Our target is a cystatin-type domain of rabbit alpha-2-HS-glycoprotein, or fetuin-A: YREHNCDDPEAEQVALLAVDHINNHLQQGYKHILNRIDKVKVWPRRPTGEVYELEIDTLETTCHALDPTPLANCSVRQVTQHAVEGDCDFHVLKQDGQFTVLSAKCD

Our starting binder is an antibody Fv: VH: QVQLVQSGAEVKKPGASVKVSCKASGYTSTSQYMNWVRQAPGQGLEWMGWIIPRYGSTDYAQKVQGRVTMTADTSTSTAYMDLRSLRSDDTAVYYCARRDYKNFGRVMDVWGQGTTVTVSS VL: DIVMTQTPLSLSVTPGQPASISCKSSQSLLGSSGKNRLYWYLQKPGQPPQLLIYEASNRFSGVPDRFSGSGSGTDFTLKISRVEAEDVGIYYCMQYLRKRYTFGQGTKVEIK

Predicted starting complex, target first:
């Protein structure tokens, strides 16, 4: 594998897709926003493609899991609520210019 | 270079409050955690809490919950720690420390110079 | 909160000799990424703490290779292969598995 720059726009694009995947699979609790990317590793995949392994940190928003409100309109939960981060690991396939979430696990 | 510059030493009486400032320079990410850590004379390090300046979100150590308020002014890149109802065992050096800027995990990588707060009768 | 226990609390070392510091956590520090969320700091006299080791075993930039970290889960060790005069200070382990940091009690390392 190779380490990838977490400040790279592609790393952010992949991280945002991963957060969207989490939020679309939530049944309870609050939606998350991306806070930071902690680490990105890129693994070659045969015969083609790459697998992105991401560690990301997320924050809970004021929007409940099933709220149809776009994430951009959700606020970070306030001081009295403990901004609990998600400590999440993803594997995302990049193939033919497309990204697919292979796995997602948050603590 | 990234620097955290803290306000000067304070001498307080029991029951008073103290507000320590921490100004960031050379770096202006408002989504990074700012931690506060204190160290009483001859004692170890004690984490007090953090703030995320952009969002105002905080978490405080149990021991200081209810007596501490952490705030930030993003327009001046300055974080504040306000400790109320001071006791003699609050005498310590208070540090601000940011959570890492780069991919080194979840470290506090840049520390302020420390602010001595003395609480005496 | 996760309790961090260091041993020994004080260590007196002849220059050029090895030193070893143990840190034990009340819970596993192994995150879902497979990384141990354990960090080692050195506080030299009159200075704020400085990072030595991140994620249990990785040396921070500029840290000499005589420093090494090892361990996983709940048991961690910092080793100095040959202690030098500049290594004097208090060594802390720290965890950050979830949002709240906790430190060990510190290990004072002195030259005898």
């Amino acid at each position: 594998y190779r380490e990838h720059n977490c400040d790279d726009p592609e790393a952010e694009q992949v991280a945002l897709l991963a957060v969207d995947h989490i939020n679309n699979h939530l049944q309870q609790g609050y939606k998350h926003i991306l806070n930071r990317i902690d680490k990105v590793k890129v693994w070659p995949r045969r015969p083609t493609g790459e697998v992105y392994e991401l560690e990301i940190d997320t924050l809970e928003t004021t929007c409940h899991a099933l709220d149809p409100t776009p994430l951009a309109n959700c606020s970070v939960r306030q001081v009295t609520q403990h901004a609990v981060e998600g400590d999440c690991d993803f594997h995302v396939l990049k193939q033919d210019g497309q990204f697919t979430v292979l796995s997602a696990k948050c603590d | 270079q990234v620097q955290l510059v803290q306000s000067g030493a304070e001498v307080k009486k029991p029951g008073a409050s103290v507000k320590v400032s921490c100004k960031a320079s050379g770096y202006t990410s408002t989504s990074q955690y700012m931690n506060w850590v204190r160290q009483a004379p001859g004692q170890g390090l004690e984490w007090m809490g953090w703030i995320i300046p952009r969002y105002g979100s905080t978490d405080y150590a149990q021991k200081v919950q209810g007596r501490v308020t952490m705030t930030a002014d993003t327009s001046t890149s300055t974080a504040y720690m306000d400790l109320r109802s001071l006791r003699s065992d609050d005498t310590a050096v208070y540090y601000c420390a940011r959570r890492d800027y780069k991919n080194f995990g979840r470290v506090m990588d840049v520390w302020g110079q420390g602010t001595t707060v003395t609480v005496s009768s | 909160d996760i309790v961090m226990t260091q041993t020994p609390l004080s260590l007196s070392v002849t220059p050029g000799q090895p030193a070893s510091i143990s840190c034990k956590s009340s819970q596993s520090l192994l995150g879902s990424s497979g990384k141990n969320r354990l960090y080692w700091y050195l506080q030299k006299p009159g200075q704020p703490p400085q990072l030595l080791i991140y994620e249990a075993s990785n040396r921070f930039s500029g840290v000499p290779d005589r420093f090494s970290g090892s361990g996983s889960g709940t048991d961690f060790t910092l080793k100095i292969s040959r202690v030098e005069a500049e290594d004097v200070g208090i060594y802390y382990c720290m965890q950050y598995l979830r949002k709240r940091y906790t430190f060990g009690q510190g290990t004072k390392v002195e030259i005898k």

The site we will be looking at is built on strands. They carry the target's hydrophobic I33 and L59, its polar N35, the acids D38, E55, D57, E85, D87, D89 and D107, and the bases R36, K39, K41 and K105. The target's loops add residues near the N terminus and a stretch from V76 to V84.

I will mark binder residues HC for heavy chain and LC for light chain, numbered sequentially along each chain rather than by an antibody scheme. Every structure and outcome here is computed, and none comes from an assay. Each mutant is built on the best design so far, the current lead. We begin with a lead that has no reliable predicted pose on the target.

We first try HC Q32N with HC N103D, and predicted binding stays just as poor. One swap shortens an amide side chain in CDR-H1, and the other puts a negative charge in CDR-H3. The antibody cannot be placed with confidence before or after, so we have no contacts to interpret and keep the starting design.

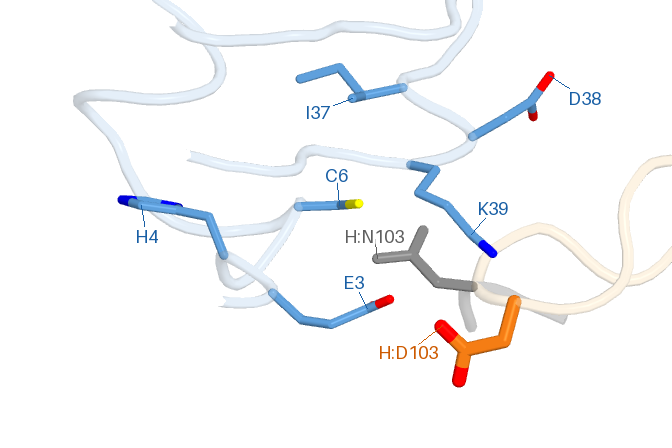
HC N103D is shown with the old side chain in gray, the new one in orange, and target residues including E3, D38 and K39 in blue. The close-ups each come from a single predicted structure, whose polar contacts are dashed; the text goes by what most predictions agree on, which may be fewer bonds.

LC R37N with LC R98S is likely to be neutral for binding, relative to the current lead. These swaps replace arginines in CDR-L1 and CDR-L3 with smaller, uncharged polar residues. Shedding that positive charge leaves the pose as uncertain as before, and neither swap is kept.

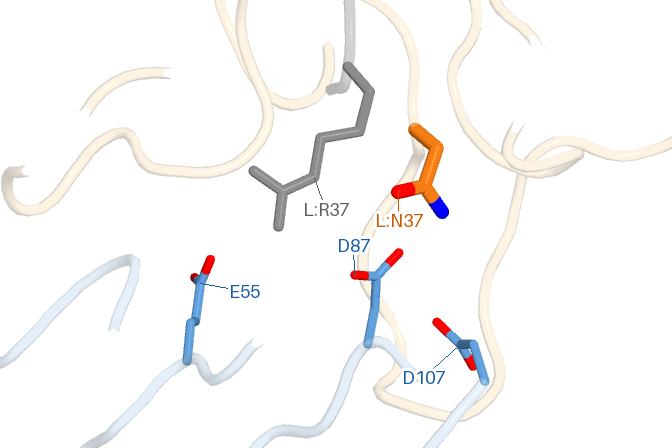
LC R37N is shown with target E55, D87 and D107.

Next the binder is changed by LC S32N, with no net effect on predicted binding. In CDR-L1, a small hydroxyl gives way to a larger amide that can also form hydrogen bonds. There is still no dependable pose, so the starting design remains the current lead.

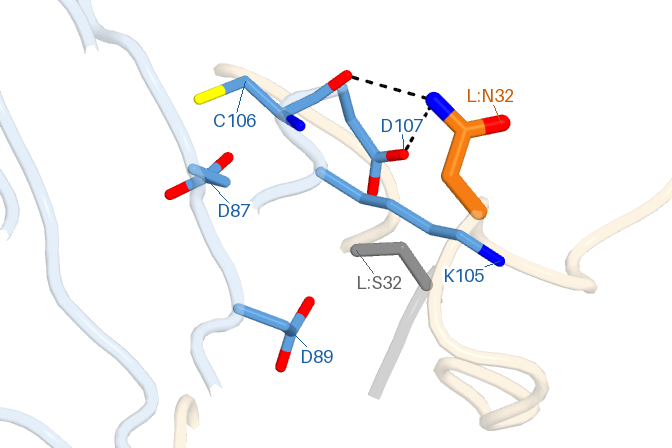
LC S32N is shown with target D87, D89, K105, C106 and D107.

For HC Y55F, HC G56W and LC K99N together, the computed verdict is improved binding. We now have a pose to read. In CDR-H2, HC F55 rests against target I33, L59 and V76, a hydrophobic patch that plausibly suits a ring without tyrosine's hydroxyl. Its neighbor HC W56 only grazes target Q78.

In CDR-L3, LC N99 hydrogen-bonds to the backbone of target A83 and E85, and its own backbone also bonds to that glutamate. A short amide is well suited to pairing with exposed main chain. The swaps arrive together, so this mutant cannot divide the credit among them. All three go into the current lead.

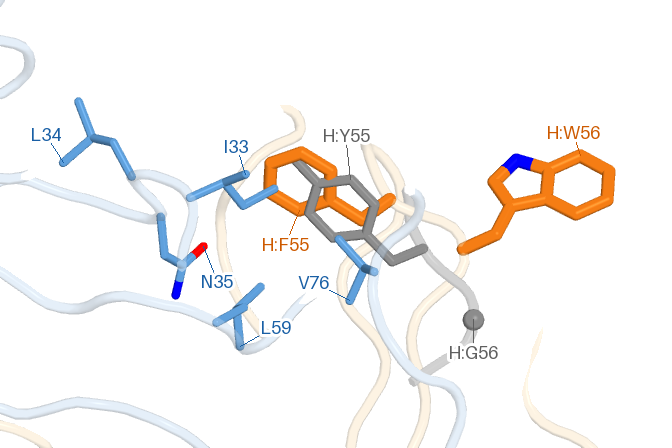
HC Y55F and HC G56W are shown with target I33, L34, N35, L59 and V76.

Our calculations indicate that HC Y33R, LC S32K and LC S33K together strongly disfavor the complex. In the current lead, HC Y33 of CDR-H1 lies against target N35 and hydrogen-bonds to target N35 and E85. In CDR-L1, LC S32 bonds to target D87 and D107, while the backbone of LC S33 bonds to target D89.

With the swaps, the pose is no longer reliable. Positive charges might look attractive beside so many acids, but these long side chains may not fit where the ring and the serines make close hydrogen bonds. We cannot tell which swap does the damage, and all are dropped.

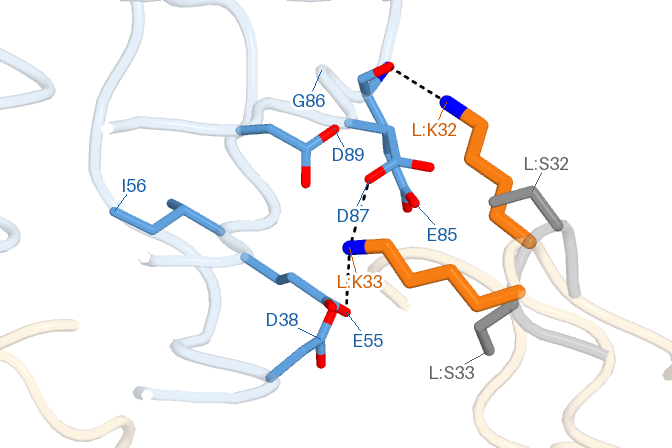
LC S32K and LC S33K are shown with target residues including E55, E85, D87 and D89, with the old binder laid onto the new pose.

Set against the current lead, HC S57A with LC R37K is predicted to bind better. In CDR-H2, HC S57 sits against target V76, whereas the alanine only brushes target V76, Q78 and A83. In CDR-L1, the lysine preserves the arginine's salt bridge to target D87.

Nearby, HC W50 now meets target E85, HC F55 reaches target N35, and the backbone of HC W56 bonds to target Q78. The LC serines give up some contact with target D89 and D107. The gain may come from CDR-H2 settling more closely, though neither swap is tested alone. Both are carried forward.

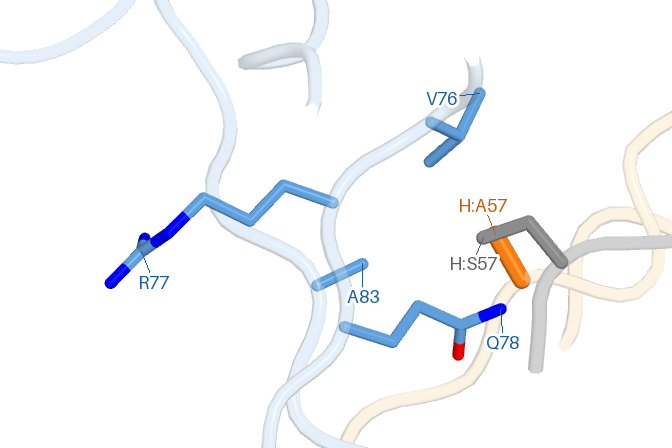
HC S57A is shown with target V76, R77, Q78 and A83.

We try HC N103D on its own, and predicted binding drops sharply. The CDR-H3 asparagine makes only glancing contact with target D38 and K39. The aspartate lies against target K39 and forms a salt bridge with it, but also comes close to the like charge of target E3. Repulsion, or the cost of stripping water from a carboxylate, may outweigh the new pairing. A salt bridge has to be judged with its surroundings, and we keep the asparagine.

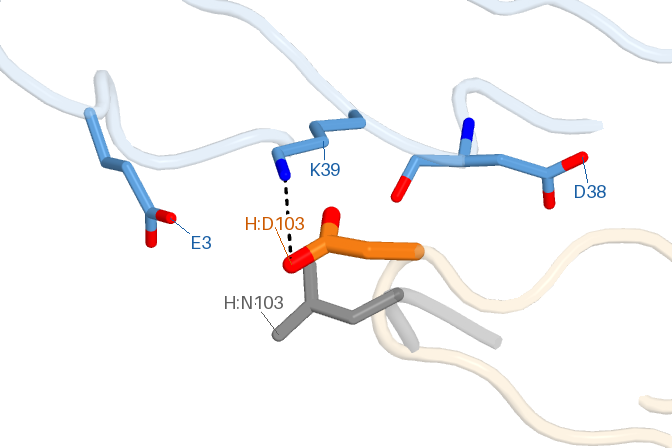
HC N103D is shown with target E3, D38 and K39.

HC F55H is likely to be very detrimental to binding. The phenylalanine nestles among target I33, N35, L59 and V76, and with histidine the antibody loses its well-defined pose. A smaller, more polar ring is probably a poor partner for this largely hydrophobic patch. The current lead stands.

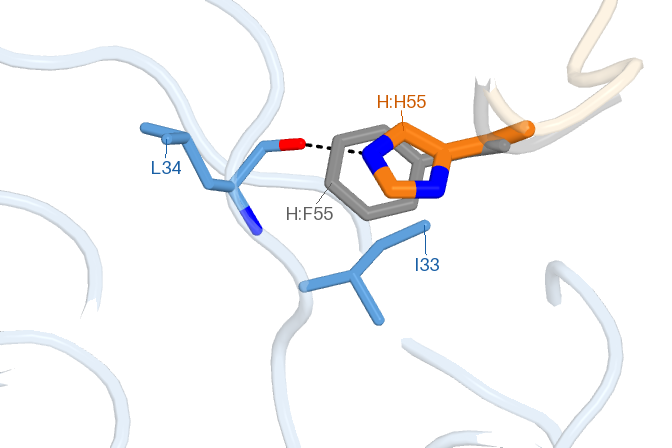
HC F55H is shown with target I33 and L34, with the old binder laid onto the new pose.

Now the binder is changed by LC S32N, LC S33T and LC N99K, and the prediction is a probable impairment. CDR-L1 stays engaged. LC N32 loses the serine's side-chain bond to target D107 but bonds to the backbone of target C106, while LC T33 trades a hydrogen bond to target D89 for bonding to target D107.

In CDR-L3, LC N99 touches target H82 and bonds to the backbone of target E85, whereas the lysine finds no lasting partner. That loss is a plausible cause, although the other swaps may contribute. None is kept.

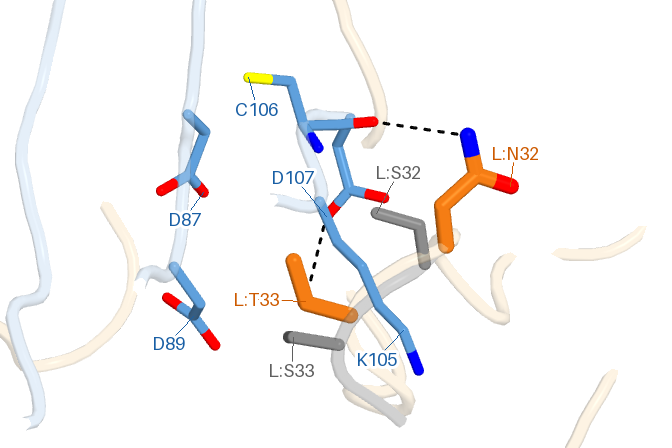
LC S32N and LC S33T are shown with target D87, D89, K105, C106 and D107.

For HC F55V, the computed verdict is much weaker binding. The ring's contacts with target I33, N35, L59 and V76 give way to a complex with no trustworthy pose. Valine is hydrophobic but short and branched, which suggests that this patch needs the reach and flat face of phenylalanine as well as its nonpolar character. HC F55 stays.

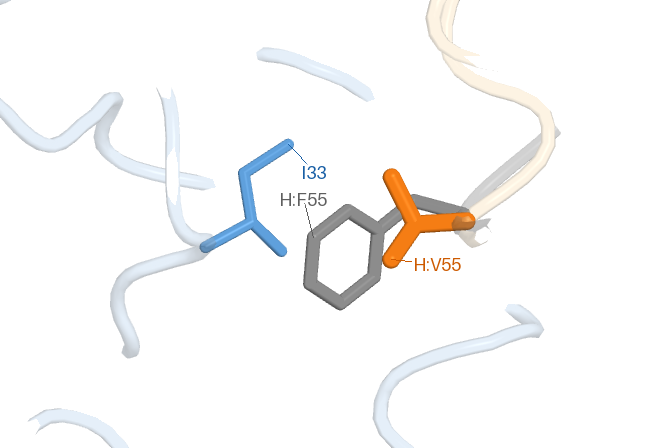
HC F55V is shown with target I33, with the old binder laid onto the new pose.

Our calculations indicate that LC N99Y strongly disfavors the complex. Asparagine fits beside target H82 and bonds to the backbone of target E85, but the tyrosine mutant cannot be placed with confidence. Tyrosine can form hydrogen bonds too, yet its hydroxyl sits at the end of a bulky ring, probably too far out to do the same job. The current lead is unchanged.

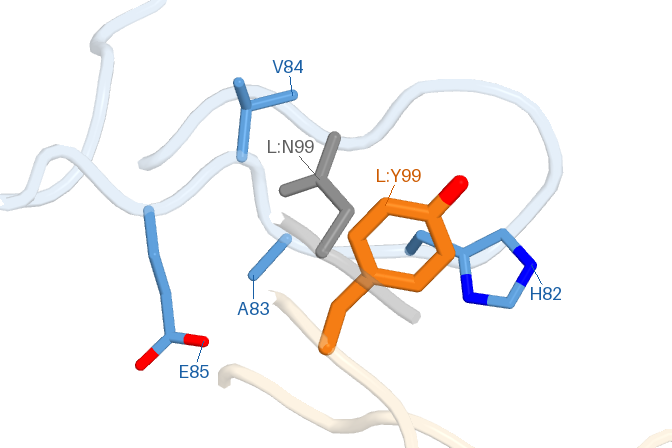
LC N99Y is shown with target H82, A83, V84 and E85.

Compared with the current lead, LC S32E is predicted to bind worse. The glutamate retains the serine's contact with target K105 and its backbone bond to target D107, but the side-chain hydrogen bond to that aspartate disappears. A likely reason is that a hydroxyl can donate to a carboxylate, while another carboxylate cannot. Farther away, HC Q32 and HC D100 lose their bonds to target R36, and new contacts elsewhere do not compensate. We keep the serine.

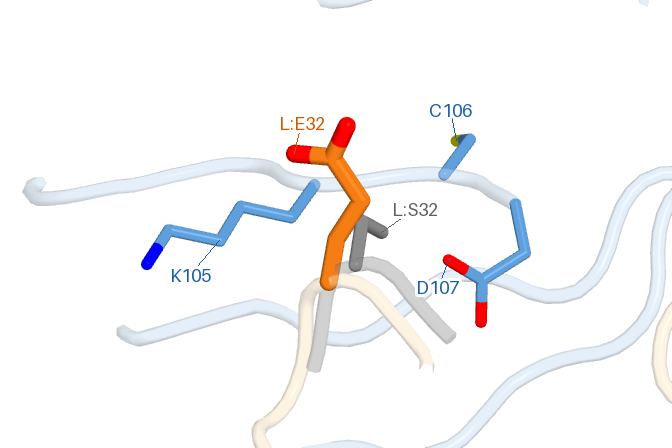
LC S32E is shown with target K105, C106 and D107.

We try HC D100Q, and predicted binding holds about steady. This CDR-H3 position bonds to target R36 through its backbone both before and after, which may explain why the side chain can change. Elsewhere there are gains, such as a salt bridge from HC R106 to target D38, and losses, such as the contact of HC F55 with target I33. With no clear advantage, the swap is left behind.

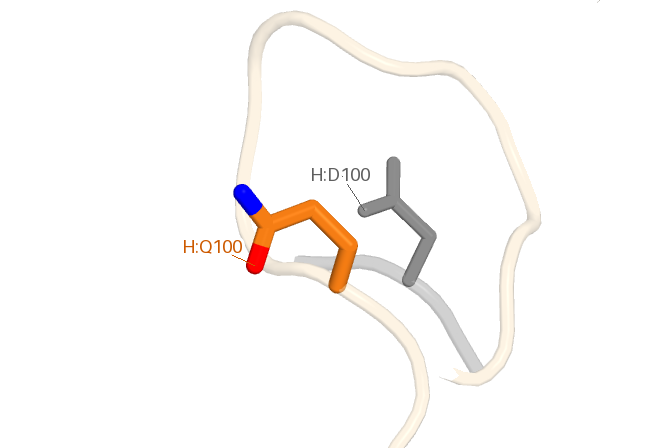
HC D100Q is shown with no target residue close enough to be drawn.

HC W56H is likely to be beneficial for binding. Tryptophan and histidine make the same backbone hydrogen bond from CDR-H2 to target Q78, so the local contacts do not explain the gain. Elsewhere, LC R98 comes to rest on target E85, and HC R106 forms a salt bridge with target D38, though that bridge also appears in the neutral HC D100Q mutant. Perhaps trimming a large ring that has little to do lets the interface settle. This mutant becomes the current lead.

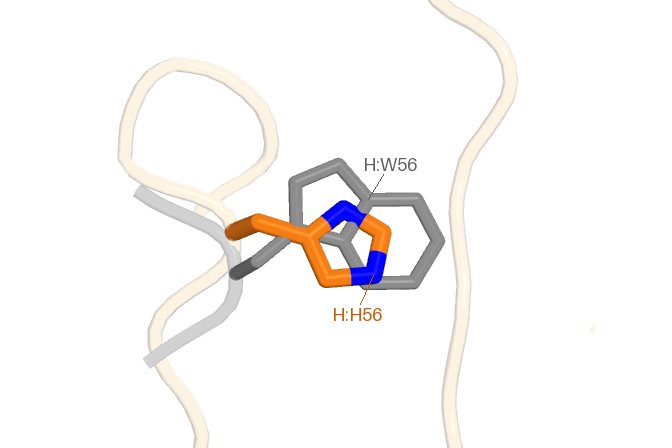
HC W56H is shown with no target residue near enough to appear.

The binder is next changed by HC I52V, HC F55H and LC N99K, and predicted binding is impaired. In CDR-H2, HC I52 leans on target L59, whereas the shorter valine merely skims target N35. HC H55 does hold a pose this time, touching target L59 and V76 but losing target N35.

LC K99 gives up the asparagine's hydrogen bonds to target A83 and E85 for faint contact with target H82. HC R106 also loses its salt bridges to target D38 and D87. Every swapped position loses something, so we cannot single one out, and the current lead stays.

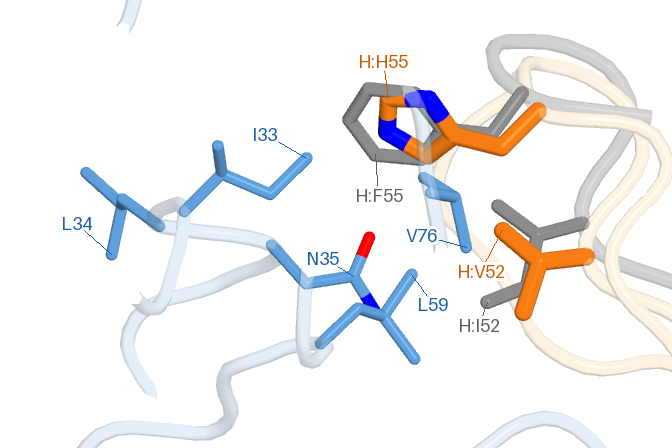
HC F55H and HC I52V are shown with target I33, L34, N35, L59 and V76.

For LC N99R, the computed verdict is weakened binding. The asparagine's bonds to target A83 and E85 are gone. The arginine instead lies along target V79, H82 and A83 and bonds to the backbone of target T80 and Q81. The pose shifts, and HC T58 loses its hydrogen bonds to target Q78, Q81 and A83. The long side chain seems to win its contacts at the expense of CDR-H2, and we do not keep it.

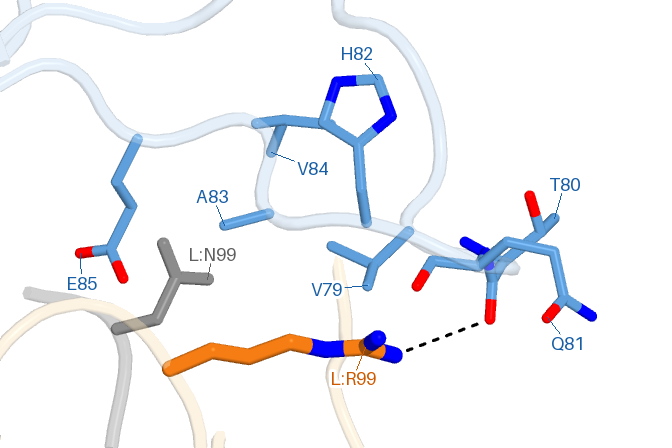
LC N99R is shown with the target stretch from V79 to E85.

The best design overall is therefore the one obtained with HC W56H. Relative to the start, it carries HC Y55F, HC G56H, HC S57A, LC R37K and LC K99N. It is predicted to bind far better than the start, with moderate confidence in the modelled interface.

Here is its sequence: VH: QVQLVQSGAEVKKPGASVKVSCKASGYTSTSQYMNWVRQAPGQGLEWMGWIIPRFHATDYAQKVQGRVTMTADTSTSTAYMDLRSLRSDDTAVYYCARRDYKNFGRVMDVWGQGTTVTVSS VL: DIVMTQTPLSLSVTPGQPASISCKSSQSLLGSSGKNKLYWYLQKPGQPPQLLIYEASNRFSGVPDRFSGSGSGTDFTLKISRVEAEDVGIYYCMQYLRNRYTFGQGTKVEIK

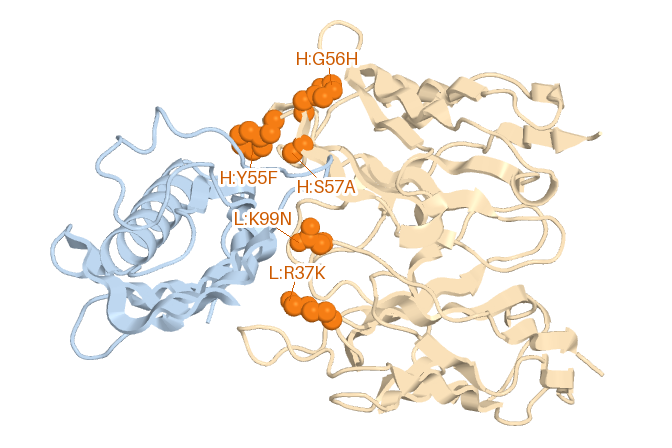
The whole final complex is shown with the target in pale blue, the binder in pale orange, and the side chains that differ from the start as orange spheres.

So what does this target want? The predictions most clearly favor phenylalanine at HC 55, against target L59 and V76, and asparagine at LC 99, bonded to the backbone of target A83 and E85. They also prefer a small hydroxyl to an acid at LC 32, a neutral amide to an acid at HC 103, and histidine to tryptophan at HC 56. Alanine at HC 57 and lysine at LC 37 are favored as a pair.

In the modelled complex, HC Y33 bonds to target N35 and E85, HC T58 holds the target loop from Q78 to A83, and HC R99, HC R106, LC K35 and LC K37 pair with the target's acids. Those roles are read from the structure, without single swaps to test them.

The predictions argue against a short or polar side chain at HC 55, a long or bulky one at LC 99, and adding charge simply because an opposite charge lies nearby.